Mutating a minibinder against isopentenyl-diphosphate Delta-isomerase

The target is isopentenyl-diphosphate Delta-isomerase from Pseudomonadota, possibly a single domain of it: MNAHPIIIPAIAEDGSLYPVEKLKAHEDGLFHLAISIFVFDGEHLLIQKRAASKYHCGGLWANTCCSHPYWDEPSDSCARRRLNEELGFNVPLSRRRVVEYSADVGGGLHEHEKVTMYVGSADRATLEVKPNPLEVDEVRWVTPADLATEIAEHPERFTPWFRIYAERYPDLHV

The starting binder has 66 residues: QSFEAPILNQLSPAALRRLKRILRRLRESLEENGSFSEEAVEELFEWAARNGFSADQADVALDRMI

Computed backbone of the complex, before any changes:
């Protein structure tokens, strides 16, 4: 029995895309496309605790949803698909920013990403969040002020990318 | 292509606890040995079949651990 490798779009020096296996891209630190989602109710951000079974950053808190498009999958389609797969809901999403991010994420893996960031709105009184237990252990809502305090006091509880995003982009809720 | 959240959330607590135990063993084997234990992979595929999931869905679940 073999895992089927997921193929994702990497970015060449001339800006063109080429297909690469997800694991190889992360082992070799290849520049590649990604998506990142932030769902808000007012100032409150929905955050997820990555399933403990995840090889890298398992059990750490991250923003609402991060993922990689499949080869030939538009980023908008990826964002809608992964939000539903990981957290069991859909809301309208808008592109907010495109950013570059890189970090060592442990386990011999490296992220170097061109990230399309999406923002969505929800009413947490009516939103039914159904975390996928394969991927997500827990969710909660947090304000930017409380998030900043938690990260300052316990940075080891948060993924490298979420610490970076929280520091660099504190205004995504506006 | 992986195990769908709505279906997972309808399973018994015992079935979900067994899934989490299998996944923990897979992660531990990868950490300790650099590869997934064949026994734990077999357990995942057997669990998937018993709970109405395909072999392809189990393959994607292994990839999602990484």
């Amino acid at each position: 029995m073999n895992a089927h490798p997921i193929i994702i779009p990497a970015i060449a020096e001339d800006g063109s895309l080429y297909p690469v296996e997800k694991l190889k891209a992360h082992e070799d630190g290849l520049f590649h496309l990604a998506i990142s989602i932030f769902v808000f109710d007012g100032e409150h951000l929905l955050i997820q605790k990555r399933a403990a079974s995840k090889y890298h950053c398992g059990g750490l808190w991250a923003n609402t949803c991060c993922s990689h498009p499949y080869w030939d999958e538009p980023s908008d389609s990826c964002a809608r698909r992964r939000l539903n797969e990981e957290l069991g809901f859909n809301v309208p999403l808008s592109r907010r920013r495109v950013v570059e991010y890189s970090a060592d994420v442990g386990g011999g893996l490296h992220e170097h990403e061109k990230v399309t960031m999406y923002v969505g709105s929800a009413d947490r009184a009516t939103l039914e969040v159904k975390p996928n237990p394969l991927e997500v252990d827990e969710v909660r809502w947090v304000t930017p002020a409380d998030l900043a305090t938690e990260i300052a006091e316990h940075p080891e509880r948060f993924t490298p990318w979420f610490r970076i995003y929280a520091e660099r982009y504190p205004d995504l809720h506006v | 292509q992986s195990f769908e959240a709505p279906i997972l959330n309808q399973l018994s607590p015992a079935a979900l606890r067994r899934l989490k135990r299998i996944l923990r063993r897979l992660r531990e084997s990868l950490e300790e040995n650099g590869s997934f234990s064949e026994e734990a992979v077999e357990e995942l595929f057997e669990w998937a079949a018993r709970n109405g999931f395909s072999a392809d869905q189990a393959d994607v679940a292994l990839d999602r651990m990484i």

The site includes the target's N-terminal segment, its loops around Tyr55 and Leu134, and helical residues such as Lys22 and Glu85. Nothing here is measured: structures and outcomes alike are computed predictions. Every mutation is in the binder, and each design is built from and compared with the running best.

What verdict would you give methionine in place of Phe3 with valine in place of Met65? Favourable; predicted binding goes up, and both are kept. Met3 retains the backbone hydrogen bond to target Asn132 and adds packing against target Leu134. Val65 gives up contact with target Ser53 but still pairs its backbone with that of target Tyr55. Binder Leu8 and Leu19 also reach target Leu134, so better burial of that leucine may explain the gain.

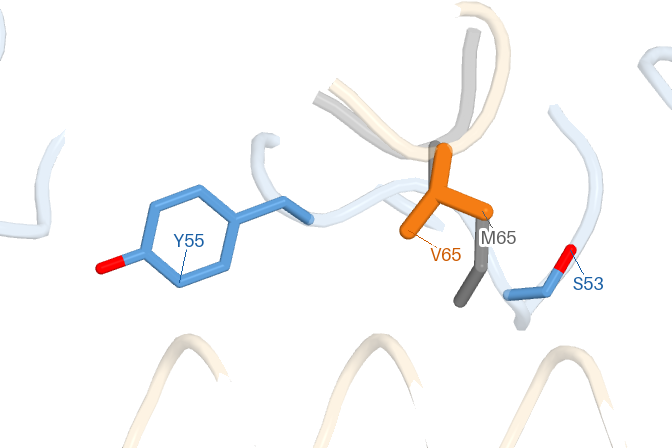
Valine in place of Met65 near target Ser53 and Tyr55, with the old side chain grey, the new one orange and target residues blue. These views use one predicted model apiece and draw its polar contacts as dashes; some don't hold up in repeat predictions, and the text doesn't count them.

Does arginine in place of Leu8 with methionine in place of Arg24 impair binding? Yes, predicted binding is severely impaired, and no reliable complex emerges. Arg24 only grazes target Ser53, whereas Leu8 rests on target Pro133 and Leu134. A charge on that nonpolar patch is the likelier culprit.

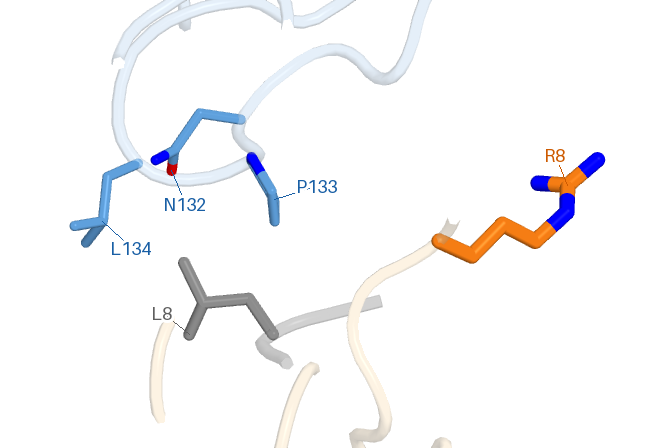
Arginine in place of Leu8, overlaid on the earlier pose beside target Asn132, Pro133 and Leu134.

How does affinity change with methionine in place of Arg24 and lysine in place of Arg27? Predicted affinity rises, and this becomes the running best. Met24 settles against target Ala52 and Ser53, where arginine made little contact. Lys27 keeps the hydrogen bond to the backbone of target Ala52 and adds one to that of target Lys54. Either could help, and tolerance of Met24 here casts more suspicion on Arg8.

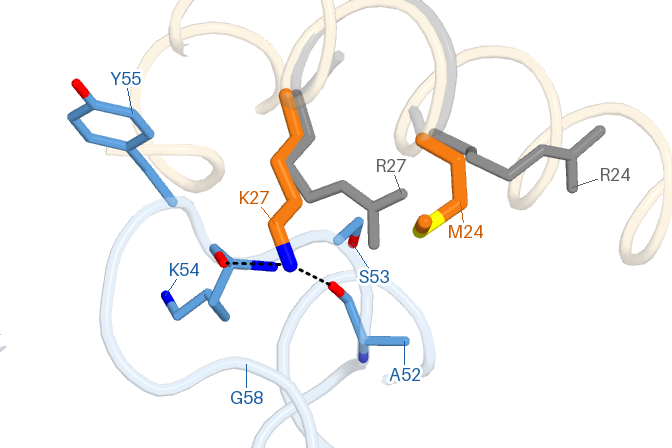
Lysine in place of Arg27 and methionine in place of Arg24, along target Ala52 to Tyr55.

Does arginine in place of Leu8 with tyrosine in place of Asp59 reduce binding? Yes, it sharply reduces predicted binding. The binder has no dependable placement, so new contacts cannot be read. Asp59 normally touches target His4, but the mutation shared with the earlier collapse is Arg8.

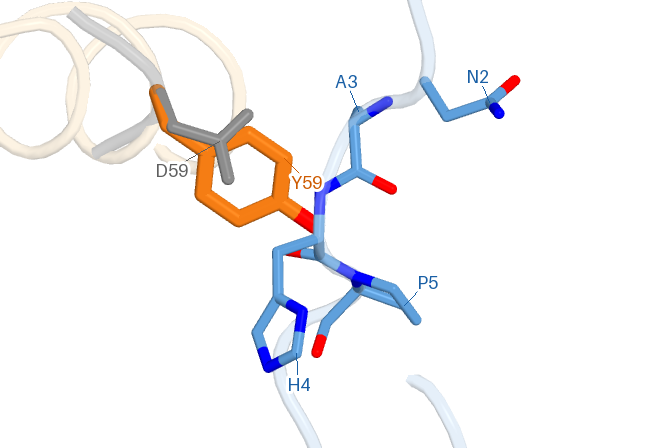
Tyrosine in place of Asp59, overlaid on the earlier pose near target Asn2 to Pro5.

How would you judge glutamine in place of Met3, threonine in place of Lys27 and lysine in place of Arg64? Very unfavourable; modelled binding falls steeply, leaving the pose uncertain. The original residues engage both target loops, and Arg64 forms salt bridges with target Glu85 and Glu135. Lysine keeps the charge but lacks arginine's broad hydrogen-bonding group, and threonine has little reach, though no single mutation can be blamed.

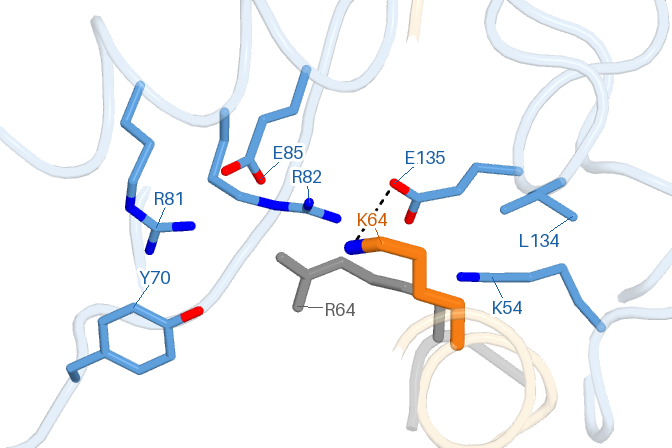
Lysine in place of Arg64, among target Lys54, Tyr70, Glu85 and Glu135.

Is binding impaired by phenylalanine in place of Leu8 with glutamine in place of Lys20? Yes, predicted binding is greatly impaired, with no trustworthy pose. Lys20 only brushes target Pro133 and Asp137, which points again to position 8. Being nonpolar may not suffice there, since a ring may fit poorly where leucine sits.

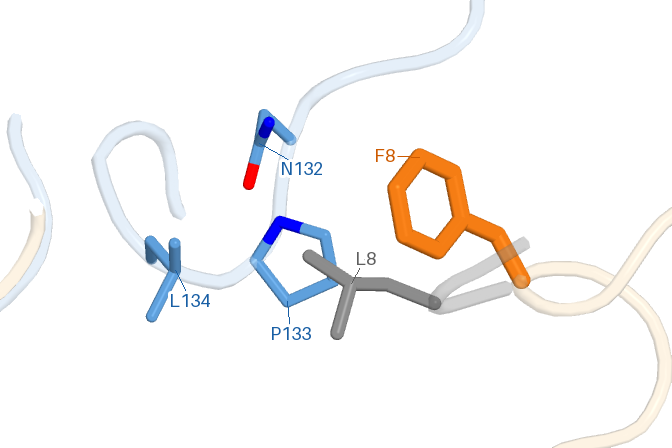
Phenylalanine in place of Leu8, overlaid on the earlier pose beside target Pro133 and Leu134.

What happens to affinity with only tyrosine in place of Asp59? Predicted affinity holds about steady, and the running best stands. Tyrosine lies against target His4 as aspartate does, gaining no new partner. This further implicates Arg8 in their earlier pairing.

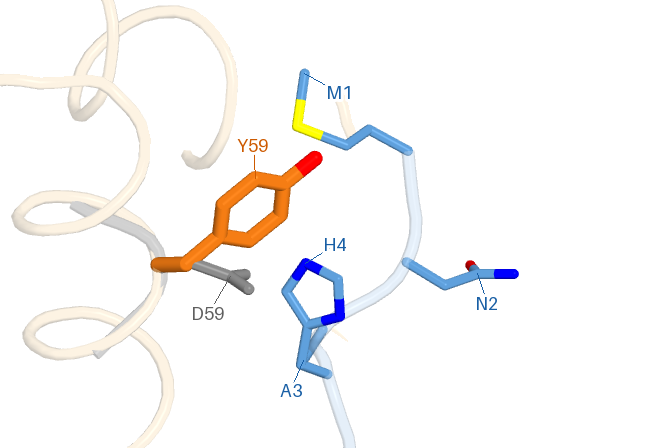
Tyrosine in place of Asp59, beside target Met1 to His4.

Does methionine in place of Phe45 reduce binding? Yes, it reduces predicted binding. Phe45, on the third helix, leans on target Met1, while methionine finds no lasting contact. Binder Val41 loses target Met1 too, suggesting that the ring helps hold the target's N-terminus.

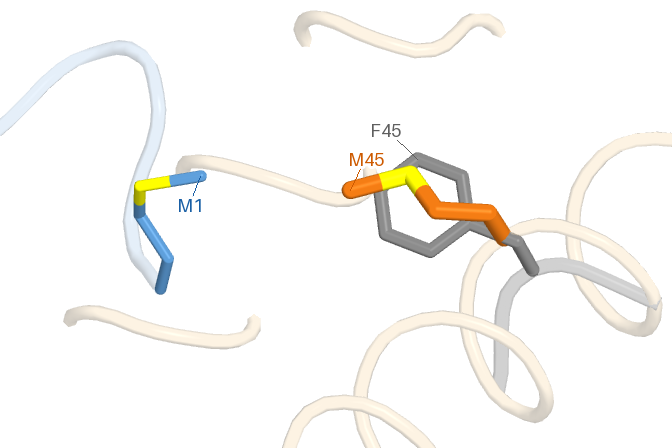
Methionine in place of Phe45, with target Met1.

What is your verdict on tryptophan in place of Met3 with arginine in place of Glu4? Strongly unfavourable; computed binding goes far down. Trp3 still touches target Leu134 but loses the backbone hydrogen bond to target Asn132, while position 4 trades a glancing contact with that asparagine for one with target Asn84. Binder Leu8 also parts from target Leu134, so the pair may disturb the neighbouring packing.

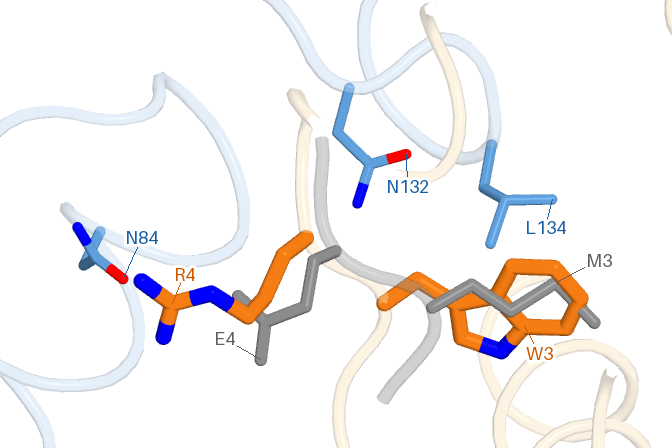
Tryptophan in place of Met3 and arginine in place of Glu4, with target Asn84, Asn132 and Leu134.

Does asparagine in place of Asp59 impair binding? No, it improves predicted binding and is carried forward. Aspartate simply rests on target His4, whereas asparagine also hydrogen-bonds to its backbone and, along with binder Phe45, reaches target Ala3. An amide can donate a hydrogen bond where a carboxylate cannot, and tyrosine's hydroxyl probably sits too far out to do the same.

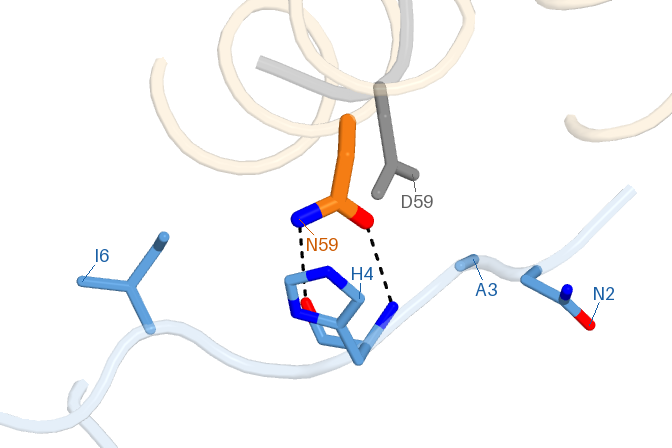
Asparagine in place of Asp59, near target Ala3, His4 and Ile6.

How does affinity respond to aspartate in place of Glu4, arginine in place of Pro6 and valine in place of Leu19? Predicted affinity rises, and all three join the running best. Unlike proline, Arg6 lies against target Lys130, despite their like charges. Asp4 has no stable partner, binder Val19 and Met3 ease away from target Leu134, and binder Arg64 gains a hydrogen bond to target Tyr70. These mixed changes do not clearly explain the gain.

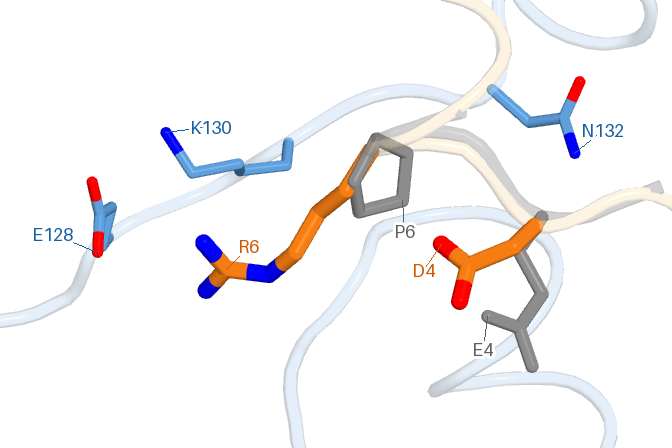
Arginine in place of Pro6 and aspartate in place of Glu4, with target Glu128, Lys130 and Asn132.

Is binding reduced by glutamine in place of Leu23 with isoleucine in place of Met24? Yes, predicted binding drops. Position 23 still meets target Leu134, and position 24 still meets target Ala52 and Ser53, so the contacts offer little explanation. A polar amide may be a poorer neighbour for the target leucine.

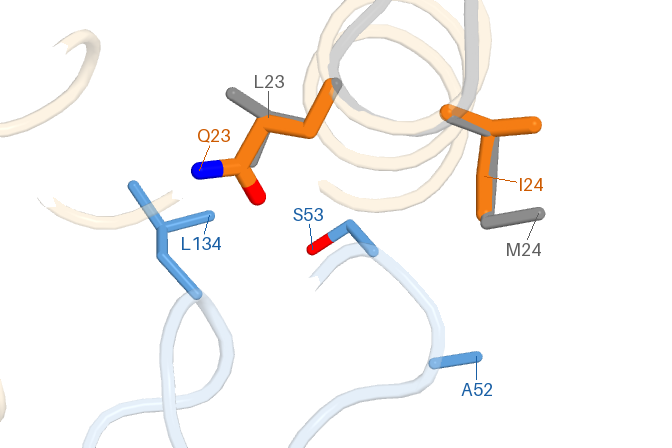
Isoleucine in place of Met24 and glutamine in place of Leu23, by target Ala52, Ser53 and Leu134.

How would you rate glutamine in place of Leu8 with arginine in place of Asn59? Unfavourable; expected binding goes down. Gln8 leaves target Pro133 and Leu134 to hydrogen-bond with the backbones of target Glu85 and Lys130. Arg59 loses asparagine's hold on target Ala3 and His4. The new polar contacts apparently do not repay these losses.

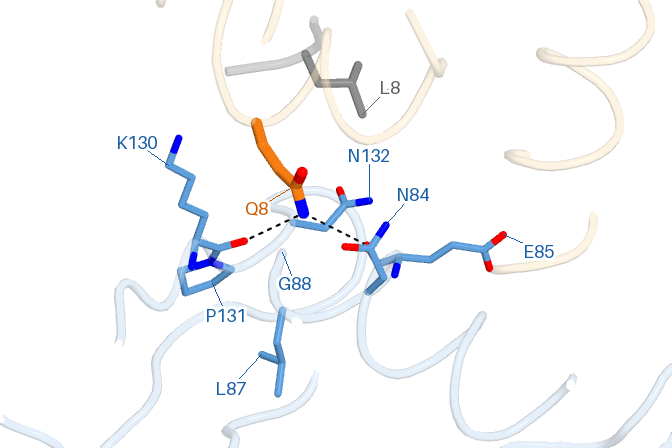
Glutamine in place of Leu8, with the old binder overlaid on the new pose near target Glu85, Lys130 and Asn132.

Do lysine in place of Leu23, lysine in place of Leu30 and isoleucine in place of Val41 impair binding? Yes, predicted binding suffers badly, and the pose changes. Lys23 leaves target Leu134 and forms a salt bridge with target Asp137. Lys30 hydrogen-bonds to the backbone of target Tyr55 but loses the target's own Leu23, while position 41 stays on target Met1. Charging two nonpolar positions plausibly costs more than the new bonds return.

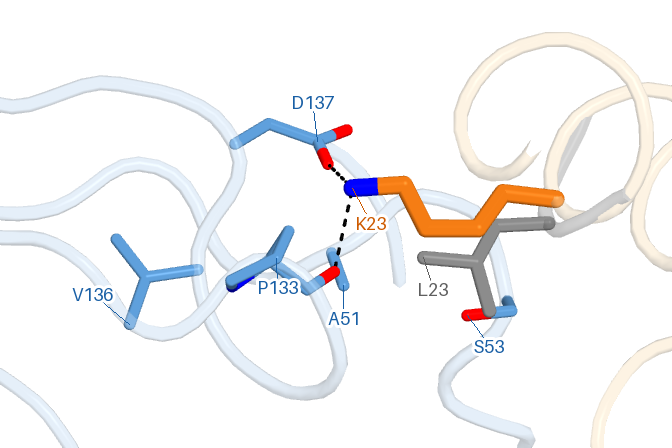
Lysine in place of Leu23, with the old binder overlaid on the new pose near target Ser53, Pro133 and Asp137.

What does glutamine in place of Ile66 do to affinity? Predicted affinity falls. The binder's last residue keeps its backbone hydrogen bond to target His56 and its contact with target Leu23, but loses target Lys22. Binder Arg64 also loses hydrogen bonds to target Lys54 and Tyr70, so isoleucine's packing may steady this whole end.

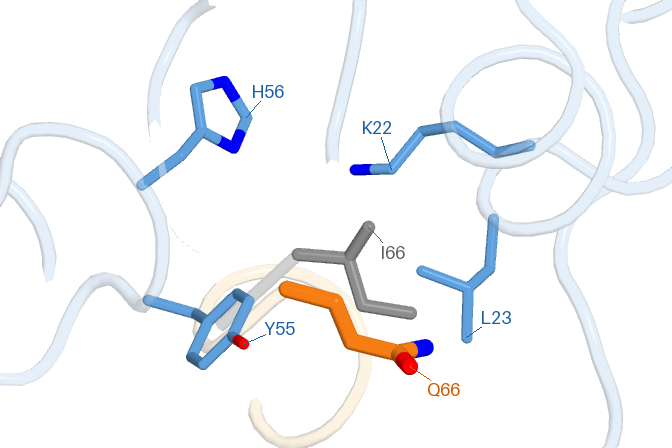
Glutamine in place of Ile66, near target Lys22, Leu23 and His56.

Does tryptophan in place of Met24 with methionine in place of Arg64 reduce binding? Yes, modelled binding weakens. Trp24 keeps target Ala52 but loses target Ser53. Met64 touches target Glu135 but, being uncharged, cannot replace arginine's salt bridges to it and target Glu85. That loss is a likely cause, though the tryptophan may contribute.

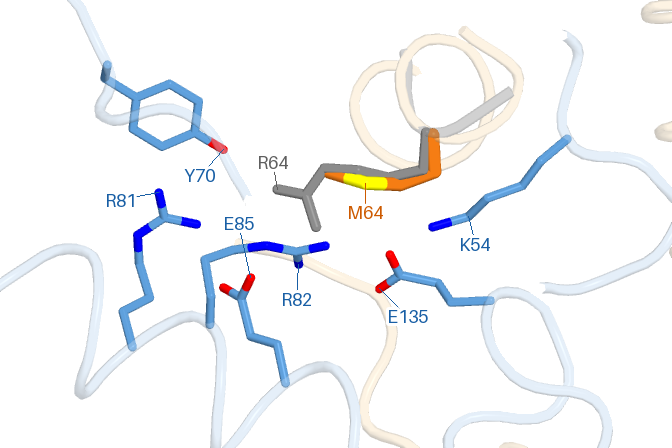
Methionine in place of Arg64, among target Tyr70, Glu85 and Glu135.

What verdict fits threonine in place of Met24, serine in place of Glu31 and valine in place of Asn59? Unfavourable; predicted binding goes down. The new side chains only skim target Ser53, Tyr55 and His4 respectively, and valine cannot make asparagine's hydrogen bonds. Contact thins at all three positions, so the cost may be shared.

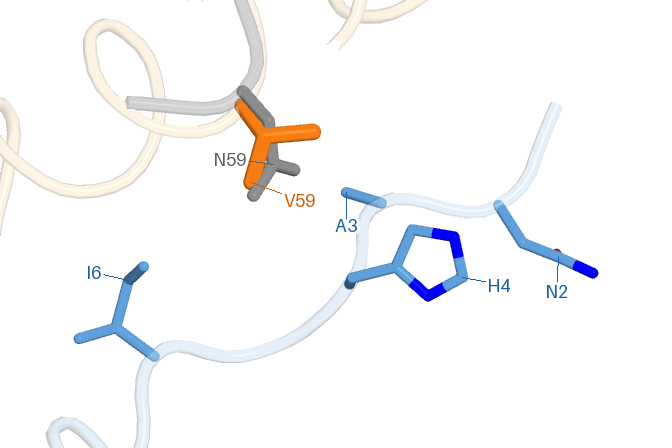
Valine in place of Asn59, near target Ala3, His4 and Ile6.

The overall best design carries Met3, Asp4, Arg6, Val19, Met24, Lys27, Asn59 and Val65. It is predicted to bind far better than the start, with a confidently modelled interface: QSMDARILNQLSPAALRRVKRILMRLKESLEENGSFSEEAVEELFEWAARNGFSADQANVALDRVI

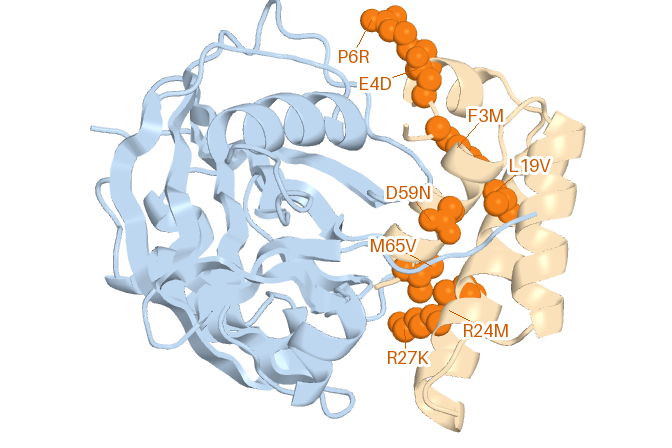
The final complex, with the target pale blue, the binder pale orange and side chains that differ from the start as orange spheres.

The predictions favour a binder that covers target Pro133 and Leu134 with leucines at positions 8 and 23, and lines the target's Ala52 to Tyr55 loop with Met24, Lys27 and Leu30. They also favour arginine at 64, bridging target Glu85 and Glu135. These preferences are inferred from combined mutations. Single mutations give firmer support to a short amide at 59 for target His4, an aromatic ring at 45 for the target's N-terminus, and a nonpolar side chain at 66 for target Lys22 and Leu23.

The same predictions argue against charged, polar or aromatic replacements at binder position 8, polar or charged ones at 23, 30 and 66, and tryptophan at 3 or 24, at least in the combinations tried. Designs that give up nonpolar packing at 8, 23 or 30 for new hydrogen bonds or salt bridges are predicted to bind less well.